Nanobody edits against an enterococcal DUF4828 protein

The target was a DUF4828 domain-containing protein from Enterococcus, and the sequence used may be just one domain of it. The site spanned several strands and adjoining loops, including the end of the chain. All structures and binding effects described here were computed, and none was measured.

Target: MRKKIIYVLFAFIATLAGNKVLQHKKKEATNRQLANYFGTWFFTDDMQKKHTLTITNAYDFSLDQQSLETMLVEATPEKLIVRDQYGFYLIVSSKEMTFYDESADTTYLLYK

Starting nanobody: EVQLVESGGGLVQAGGSLRLSCVASGIGASLDLAAWYRQPPGNERDWVATIVDDNTNYADSVKGRFTVSRDNAKNTLYLQMNSLEPEDTATYYCWDAGSKIWGQGTLVTVSS

Structure prediction before any mutation:
Amino acid sequence: MRKKIIYVLFAFIATLAGNKVLQHKKKEATNRQLANYFGTWFFTDDMQKKHTLTITNAYDFSLDQQSLETMLVEATPEKLIVRDQYGFYLIVSSKEMTFYDESADTTYLLYK
Amino acid sequence: EVQLVESGGGLVQAGGSLRLSCVASGIGASLDLAAWYRQPPGNERDWVATIVDDNTNYADSVKGRFTVSRDNAKNTLYLQMNSLEPEDTATYYCWDAGSKIWGQGTLVTVSS
């Protein structure tokens, strides 16, 4: 279910290419919302261990202070999707305040 | 079996207050890492607040008005909602990360 949603999101971006004046204002508002992803987040795994996720303004991910090579797939106010060097998706949902790690097939609550 | 039961919802005038409760029962429902979500009519579920130990995080739309707390002796999660606005109208759900169980929800209606 969730993996099919990722593939559908590629078409969604194209519908925003329109009025240049409105695009500038929407881009500024969107950039402010996207900045909410940046910083250090915490999550707790199923073994009750606490971890860190750090996201930079370049969308670089670090897990437990170990940098990941990531490719940005999507950045919207609702979701941030990157793909790591091993081909796994990492998905941050601001709407649900969660972090999905495909390599572990697990979704975690994010908190600060 | 683990169960979460929300209560305390109802009809309230704008500016009013409500306290929601989420009672956890069954082995494994600790509410050590727990969250409140809400689903406005006709919309998707949104994150409201998270509590982990003594640390609390809030969605921007509710900061300063809502307070999440936990009573470990009663195995109960609370959401104190003050200065309610019509936009707070939603079904409110609690979530326990340890058991990965949702409650059934309690409806809050805020009239102007």
């Amino acid at each position: 279910m969730r993996k099919k949603i990722i593939y559908v999101l590629f078409a969604f971006i194209a519908t925003l290419a329109g009025n240049k004046v409105l695009q500038h204002k929407k881009k500024e508002a969107t950039n402010r919302q996207l900045a909410n992803y940046f910083g250090t987040w915490f999550f707790t795994d199923d073994m009750q261990k606490k971890h860190t996720l750090t996201i930079t303004n370049a969308y670089d991910f670090s897990l437990d202070q170990q940098s990941l090579e990531t490719m940005l797939v999507e950045a919207t106010p609702e979701k941030l999707i990157v793909r790591d060097q091993y081909g796994f998706y990492l998905i941050v949902s601001s709407k649900e305040m969660t972090f999905y790690d495909e390599s572990a097939d697990t979704t975690y609550l994010l908190y600060k | 079996e683990v169960q979460l039961v929300e209560s305390g919802g109802g009809l309230v005038q704008a500016g009013g207050s409500l306290r929601l409760s989420c009672v956890a029962s069954g082995i494994g429902a600790s509410l050590d890492l727990a969250a409140w979500y809400r689903q406005p009519p006709g919309n998707e579920r949104d994150w409201v607040a998270t509590i982990v130990d003594d640390n609390t995080n809030y969605a921007d739309s509710v900061k300063g008005r809502f307070t999440v707390s936990r009573d470990n002796a009663k195995n109960t999660l609370y959401l104190q909602m003050n200065s309610l606005e019509p936009e707070d109208t939603a079904t409110y759900y609690c979530w326990d990360a340890g058991s990965k169980i949702w409650g059934q929800g309690t409806l809050v209606t805020v009239s102007s």

Residues are numbered sequentially along each chain, not by an antibody scheme. At the start, the binder's CDRs covered target Leu109, Tyr111 and Lys112, while its framework residues Tyr37, Glu44, Asp46 and Trp47 met target Lys95, Glu96 and Met97. Every edit was to the binder, and each mutant was built from and compared with the best design so far, called the template.

A35G removed a CDR1 methyl group that rested on target Leu109. The predicted loss was large, and no reliable pose emerged. Glycine may have left a cavity or loosened the binder's strand.

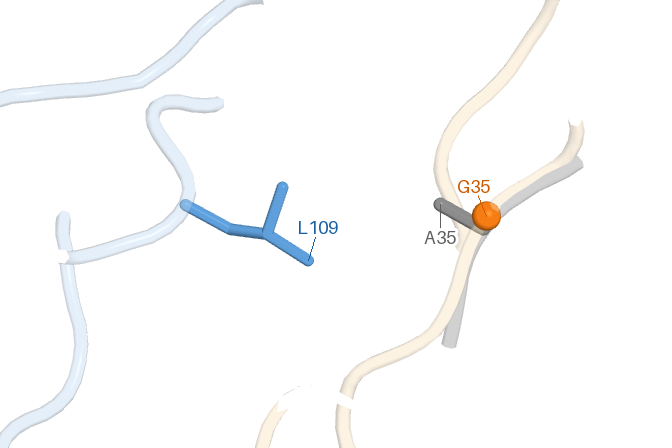
A35G beside target Leu109, with the old side chain in gray, the new in orange and target residues in blue. These views use one predicted model apiece and draw its polar contacts as dashes; the text goes by what most predictions agree on, which may be fewer bonds.

L33A/K100N changed a CDR1 leucine lying against target Leu109 and Tyr111, and a CDR3 lysine salt-bridged to target Asp46. The mutant ranked far worse and could not be placed with confidence. It gave up both hydrophobic bulk and a charge, and either could have mattered.

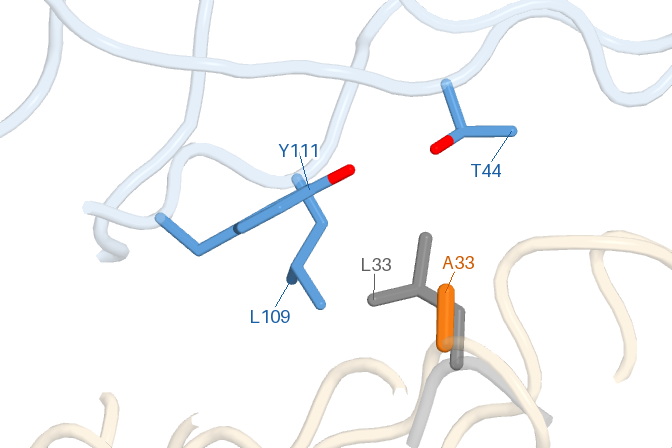
L33A with target Thr44, Leu109 and Tyr111.

L33F/N57Y replaced the same leucine and CDR2 Asn57, which touched target Tyr111 and Lys112 and hydrogen-bonded to the latter's backbone. This was predicted to destabilize the complex greatly, again leaving the pose uncertain. One or both rings may have been too bulky.

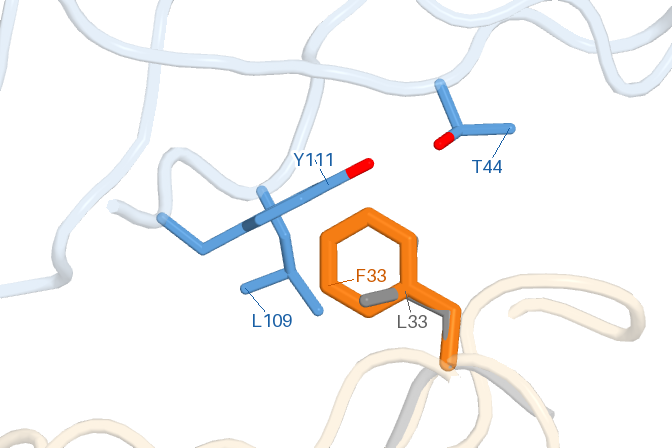
L33F, overlaid on the template's pose, with target Thr44, Leu109 and Tyr111.

N57Q/G98K lengthened that asparagine and replaced a CDR3 glycine with no consistent target contact. The pair ranked better and became the template. Gln57 kept the asparagine's contacts and Lys98 reached target Gln48, although binder Ala35 left target Leu109. Extra reach at either position could have helped.

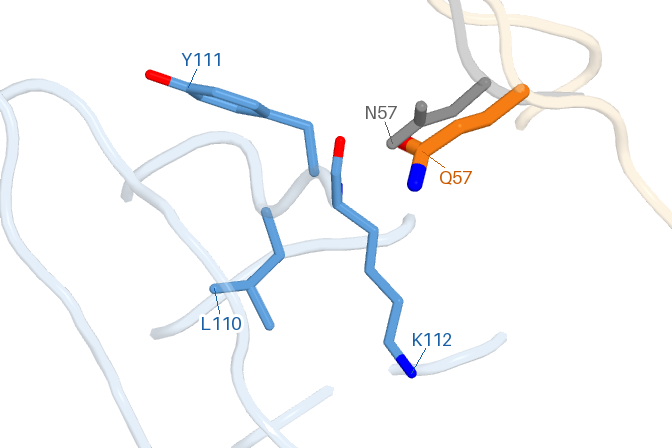
N57Q with target Leu110, Tyr111 and Lys112.

T50L altered a CDR2 threonine that only grazed target Leu109 and Tyr111. It gave a predicted gain and was kept. Leu50 settled against both, and binder Leu33 now also met target Thr44. The larger nonpolar side chain probably covered this hydrophobic patch more fully.

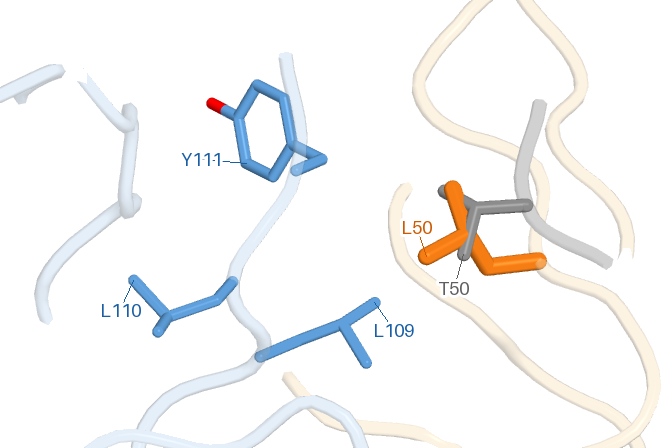
T50L with target Leu109, Leu110 and Tyr111.

L33M exchanged the leucine now touching target Thr44, Leu109 and Tyr111. The mutant was expected to be a weaker binder. Methionine retained only Thr44, suggesting that the branched leucine covered the patch better in this setting.

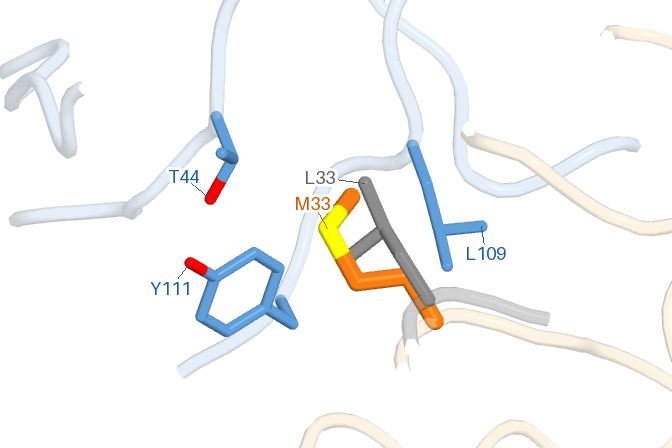
L33M with target Thr44, Leu109 and Tyr111.

Q57N shortened the glutamine that lay on target Tyr111 and Lys112 and bonded to the Lys112 backbone. It ranked far worse, with no dependable pose. Glutamine's length apparently mattered in this template, though asparagine had made the same contacts in the starting design.

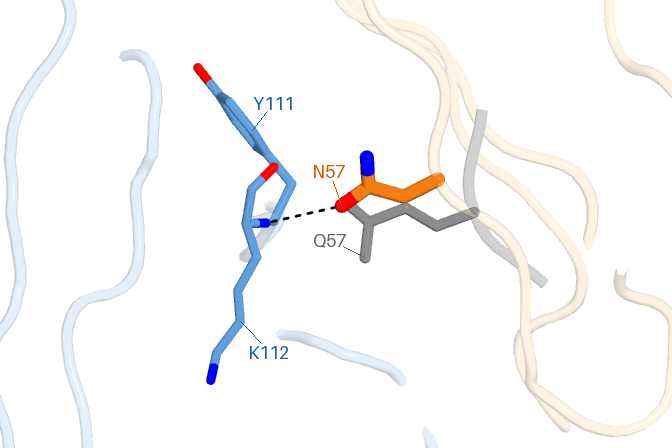
Q57N with target Tyr111 and Lys112.

L33M/A97Q combined the replacement of Leu33, still on target Thr44, Leu109 and Tyr111, with that of a CDR3 alanine touching target Leu109. The pair was predicted to stabilize the complex and was carried forward. Gln97 hydrogen-bonded to target Asp46 and the backbones of Thr44 and Leu109, and lay against Tyr108. Met33 touched target Thr44 and Asp45, while binder Leu50 left target Leu109. Since L33M alone had ranked worse, the glutamine, whose amide can both donate and accept hydrogen bonds, was the likelier source of the gain.

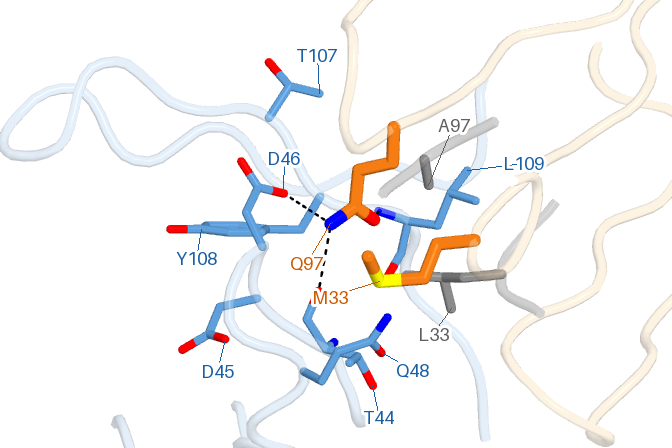
L33M/A97Q with target Thr44, Asp45, Asp46, Tyr108 and Leu109.

L50S replaced a leucine that by then contacted only target Tyr111. The ranking was essentially unchanged, and the template stayed. Ser50 merely brushed target Leu109, while binder Gln57 gained a bond to the target's Leu110 backbone. Bulk at position 50 seemed to matter less in this background.

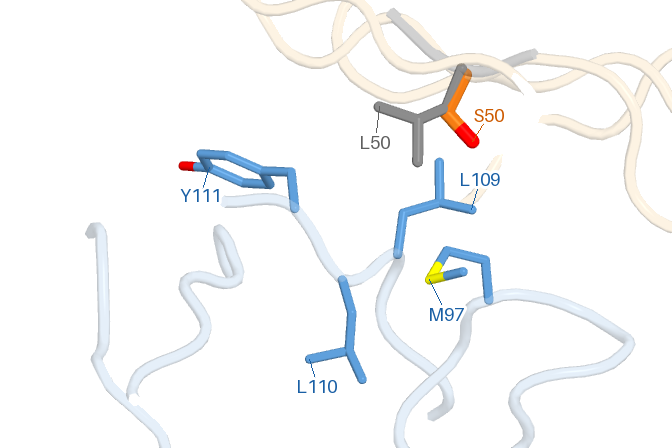
L50S with target Leu109, Leu110 and Tyr111.

M33L/Q97D changed the methionine on target Thr44 and Asp45 and the glutamine bonded to target Thr44, Asp46 and Leu109. The result was a predicted loss. Leu33 returned to target Leu109 and Tyr111, but Asp97 hardly reached the target. Aspartate was probably too short, and its charge may have been unwelcome near target Asp46.

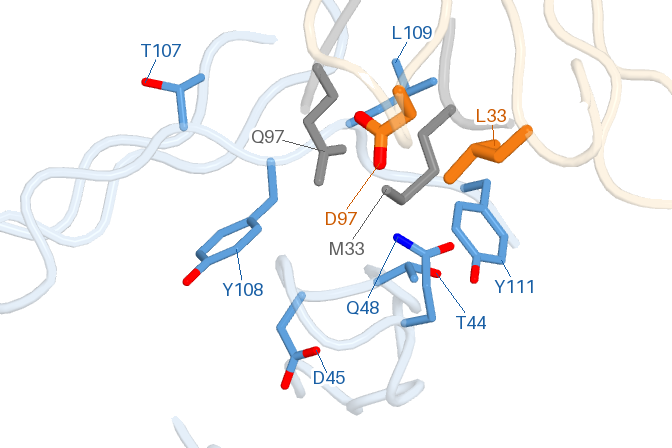
M33L/Q97D with target Thr44, Asp45, Leu109 and Tyr111.

N55H/Q97P altered a CDR2 asparagine resting on target Tyr111, along with the same hydrogen-bonding glutamine. This mutant ranked worse. His55 kept Tyr111 and added a bond to the target's Lys112 backbone, whereas Pro97 only leaned on target Leu109. Losing the glutamine's bonds plausibly outweighed the new one, though the edits were not separated.

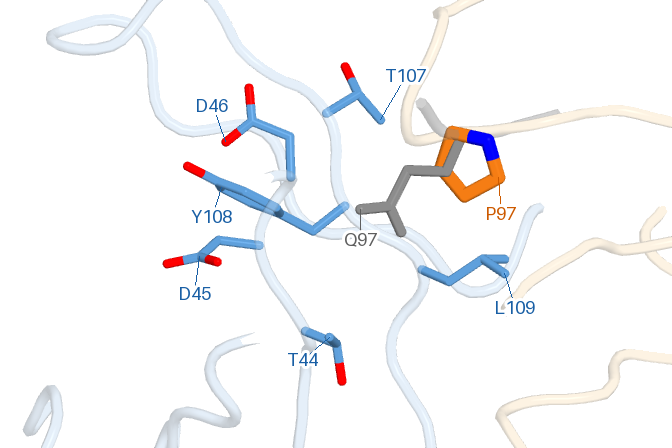
Q97P with target Thr44, Asp46, Tyr108 and Leu109.

V52L enlarged a CDR2 valine seated on target Leu109 and Tyr111. It was expected to be a much weaker binder. Leu52 traded Leu109 for target Thr44, and binder Glu44 and Lys98 lost contacts elsewhere. The extra carbon may have crowded a tight spot and shifted the nanobody.

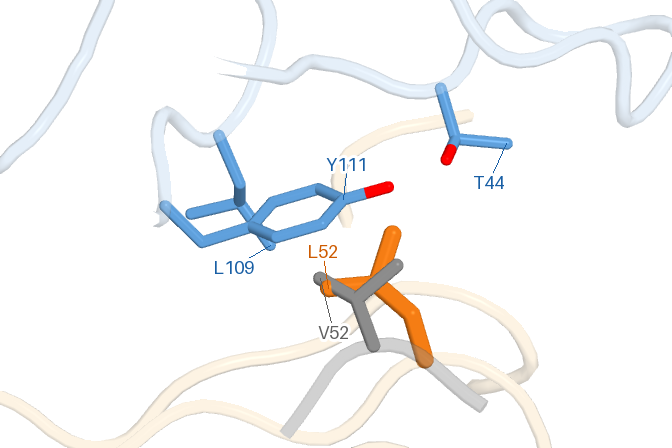
V52L with target Thr44, Leu109 and Tyr111.

Q97E swapped the amide bonded to target Thr44, Asp46 and Leu109 for an acid of equal length. The prediction was about level, so glutamine stayed. Glu97 touched target Leu109 and kept only the bond to its backbone. Reaching that backbone may have counted for more than the full set of bonds.

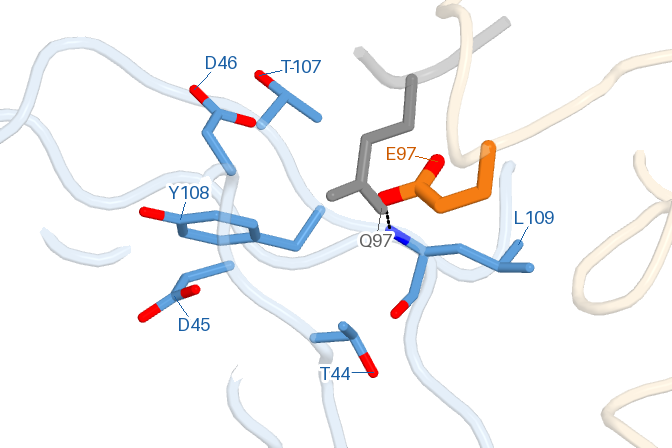
Q97E with target Thr44, Asp46 and Leu109.

A34Y replaced a CDR1 alanine that scarcely met target Leu109. It made no clear predicted difference and was not kept. Tyr34 was just as marginal a contact, probably because this side chain pointed away from the interface.

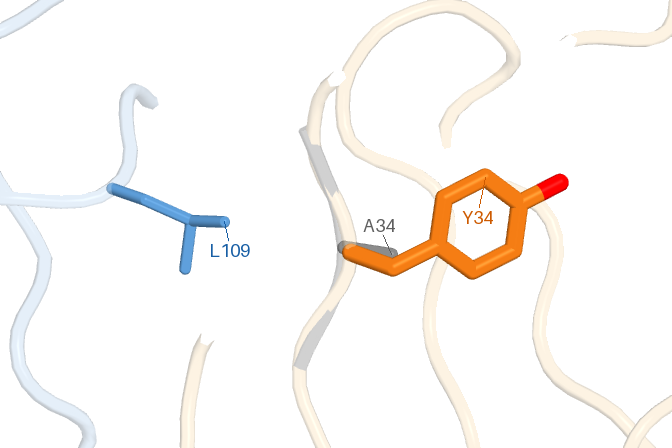
A34Y with target Leu109.

Q57E put a charge on the residue lying against target Tyr111 and Lys112 and bonded to the Lys112 backbone. It was predicted to destabilize the complex. Glu57 kept that bond and Tyr111 but no longer lay against Lys112. Because Lys112 ended the modelled chain, repulsion from its terminal carboxylate was one possible cause.

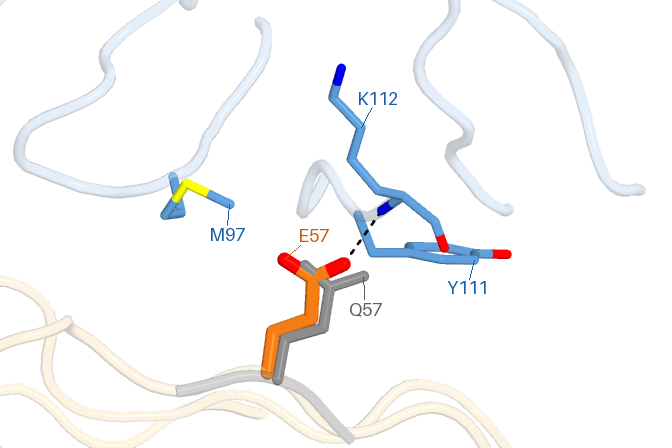
Q57E with target Met97, Tyr111 and Lys112.

D32Q/D53N changed a CDR1 aspartate hydrogen-bonded to target Gln48 and a CDR2 aspartate that only skimmed it. The mutant ranked alongside the template, which stayed. Asn53 took over the bond as Gln32 let go, perhaps an even exchange. Binder Lys100 also lost its salt bridge to target Asp46, with no net predicted cost.

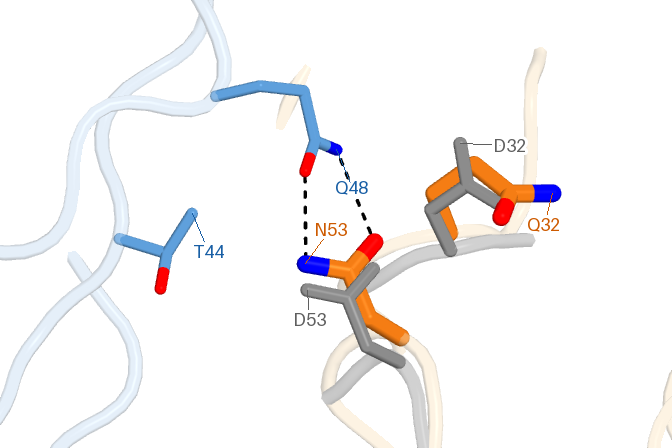
D32Q/D53N with target Thr44 and Gln48.

D53N/N55K/K100T edited the aspartate near target Gln48, the asparagine on target Tyr111, and the lysine that bonded to target Asp46 and the Thr107 backbone. Together they gave a predicted gain and became the template. Asn53 replaced binder Asp32 as the partner of target Gln48, Lys55 kept Tyr111 and bonded to the target's Lys112 backbone, and Thr100 made no lasting contact. A positive charge near the target's chain end may have helped, but no edit was tested alone.

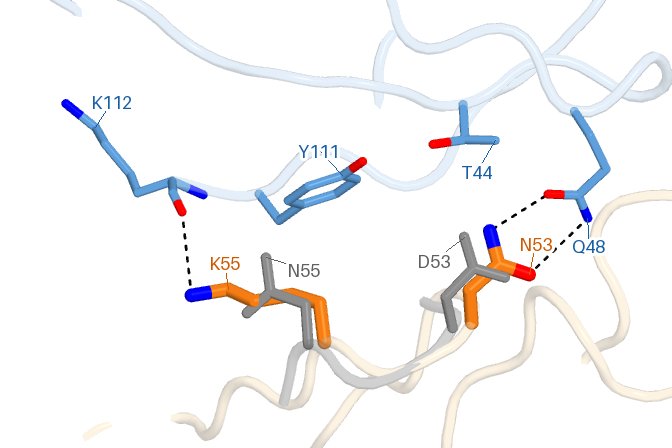
D53N and N55K with target Gln48, Tyr111 and Lys112.

K55D/Q97E made acids of the lysine on target Tyr111 and Lys112 and the glutamine bonded to target Thr44, Asp46 and Leu109. The mutant ranked far worse and had no trustworthy pose. Q97E had been neutral in the previous template, which pointed to the charge reversal at position 55, or to the two acids together.

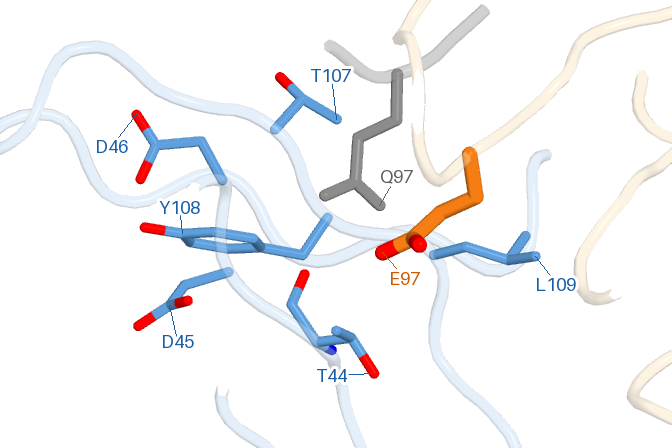
Q97E with target Thr44, Asp46 and Leu109.

The best design overall carried L33M/T50L/D53N/N55K/N57Q/A97Q/G98K/K100T. It ranked far better than the start, and its interface was confidently predicted.

Final nanobody: EVQLVESGGGLVQAGGSLRLSCVASGIGASLDMAAWYRQPPGNERDWVALIVNDKTQYADSVKGRFTVSRDNAKNTLYLQMNSLEPEDTATYYCWDQKSTIWGQGTLVTVSS

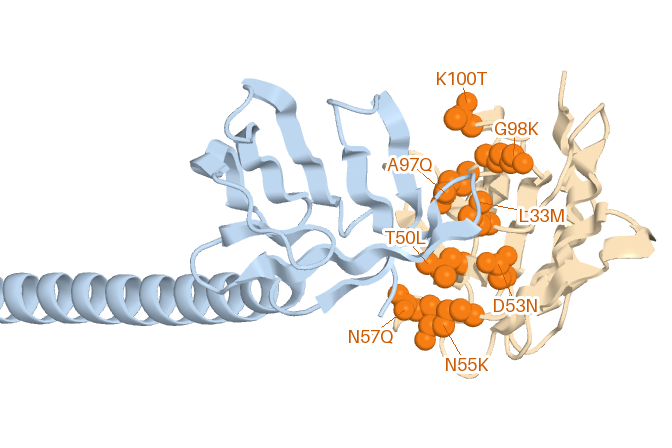
The whole final complex, with the target in pale blue, the binder in pale orange and side chains that differ from the start as orange spheres.

The predictions favored closely fitted nonpolar side chains over target Leu109 and Tyr111, particularly binder Ala35 and Val52. Leucine at 50 helped at first but later proved replaceable, and methionine at 33 was favored only alongside Gln97. The unedited framework residues Tyr37, Glu44, Asp46 and Trp47 held target Lys95 to Met97 in both the starting and final models.

Around that patch, the predictions favored long polar side chains that reached the target's backbone: glutamine at 97 for target Thr44 and Leu109, and glutamine at 57 and, less certainly, lysine at 55 for target Lys112. The salt bridge from binder position 100 appeared dispensable. They argued against glycine at 35, leucine at 52 and asparagine or glutamate at 57. On the evidence of paired edits only, they also disfavored alanine or phenylalanine at 33, tyrosine at 57, aspartate at 55, and aspartate or proline at 97.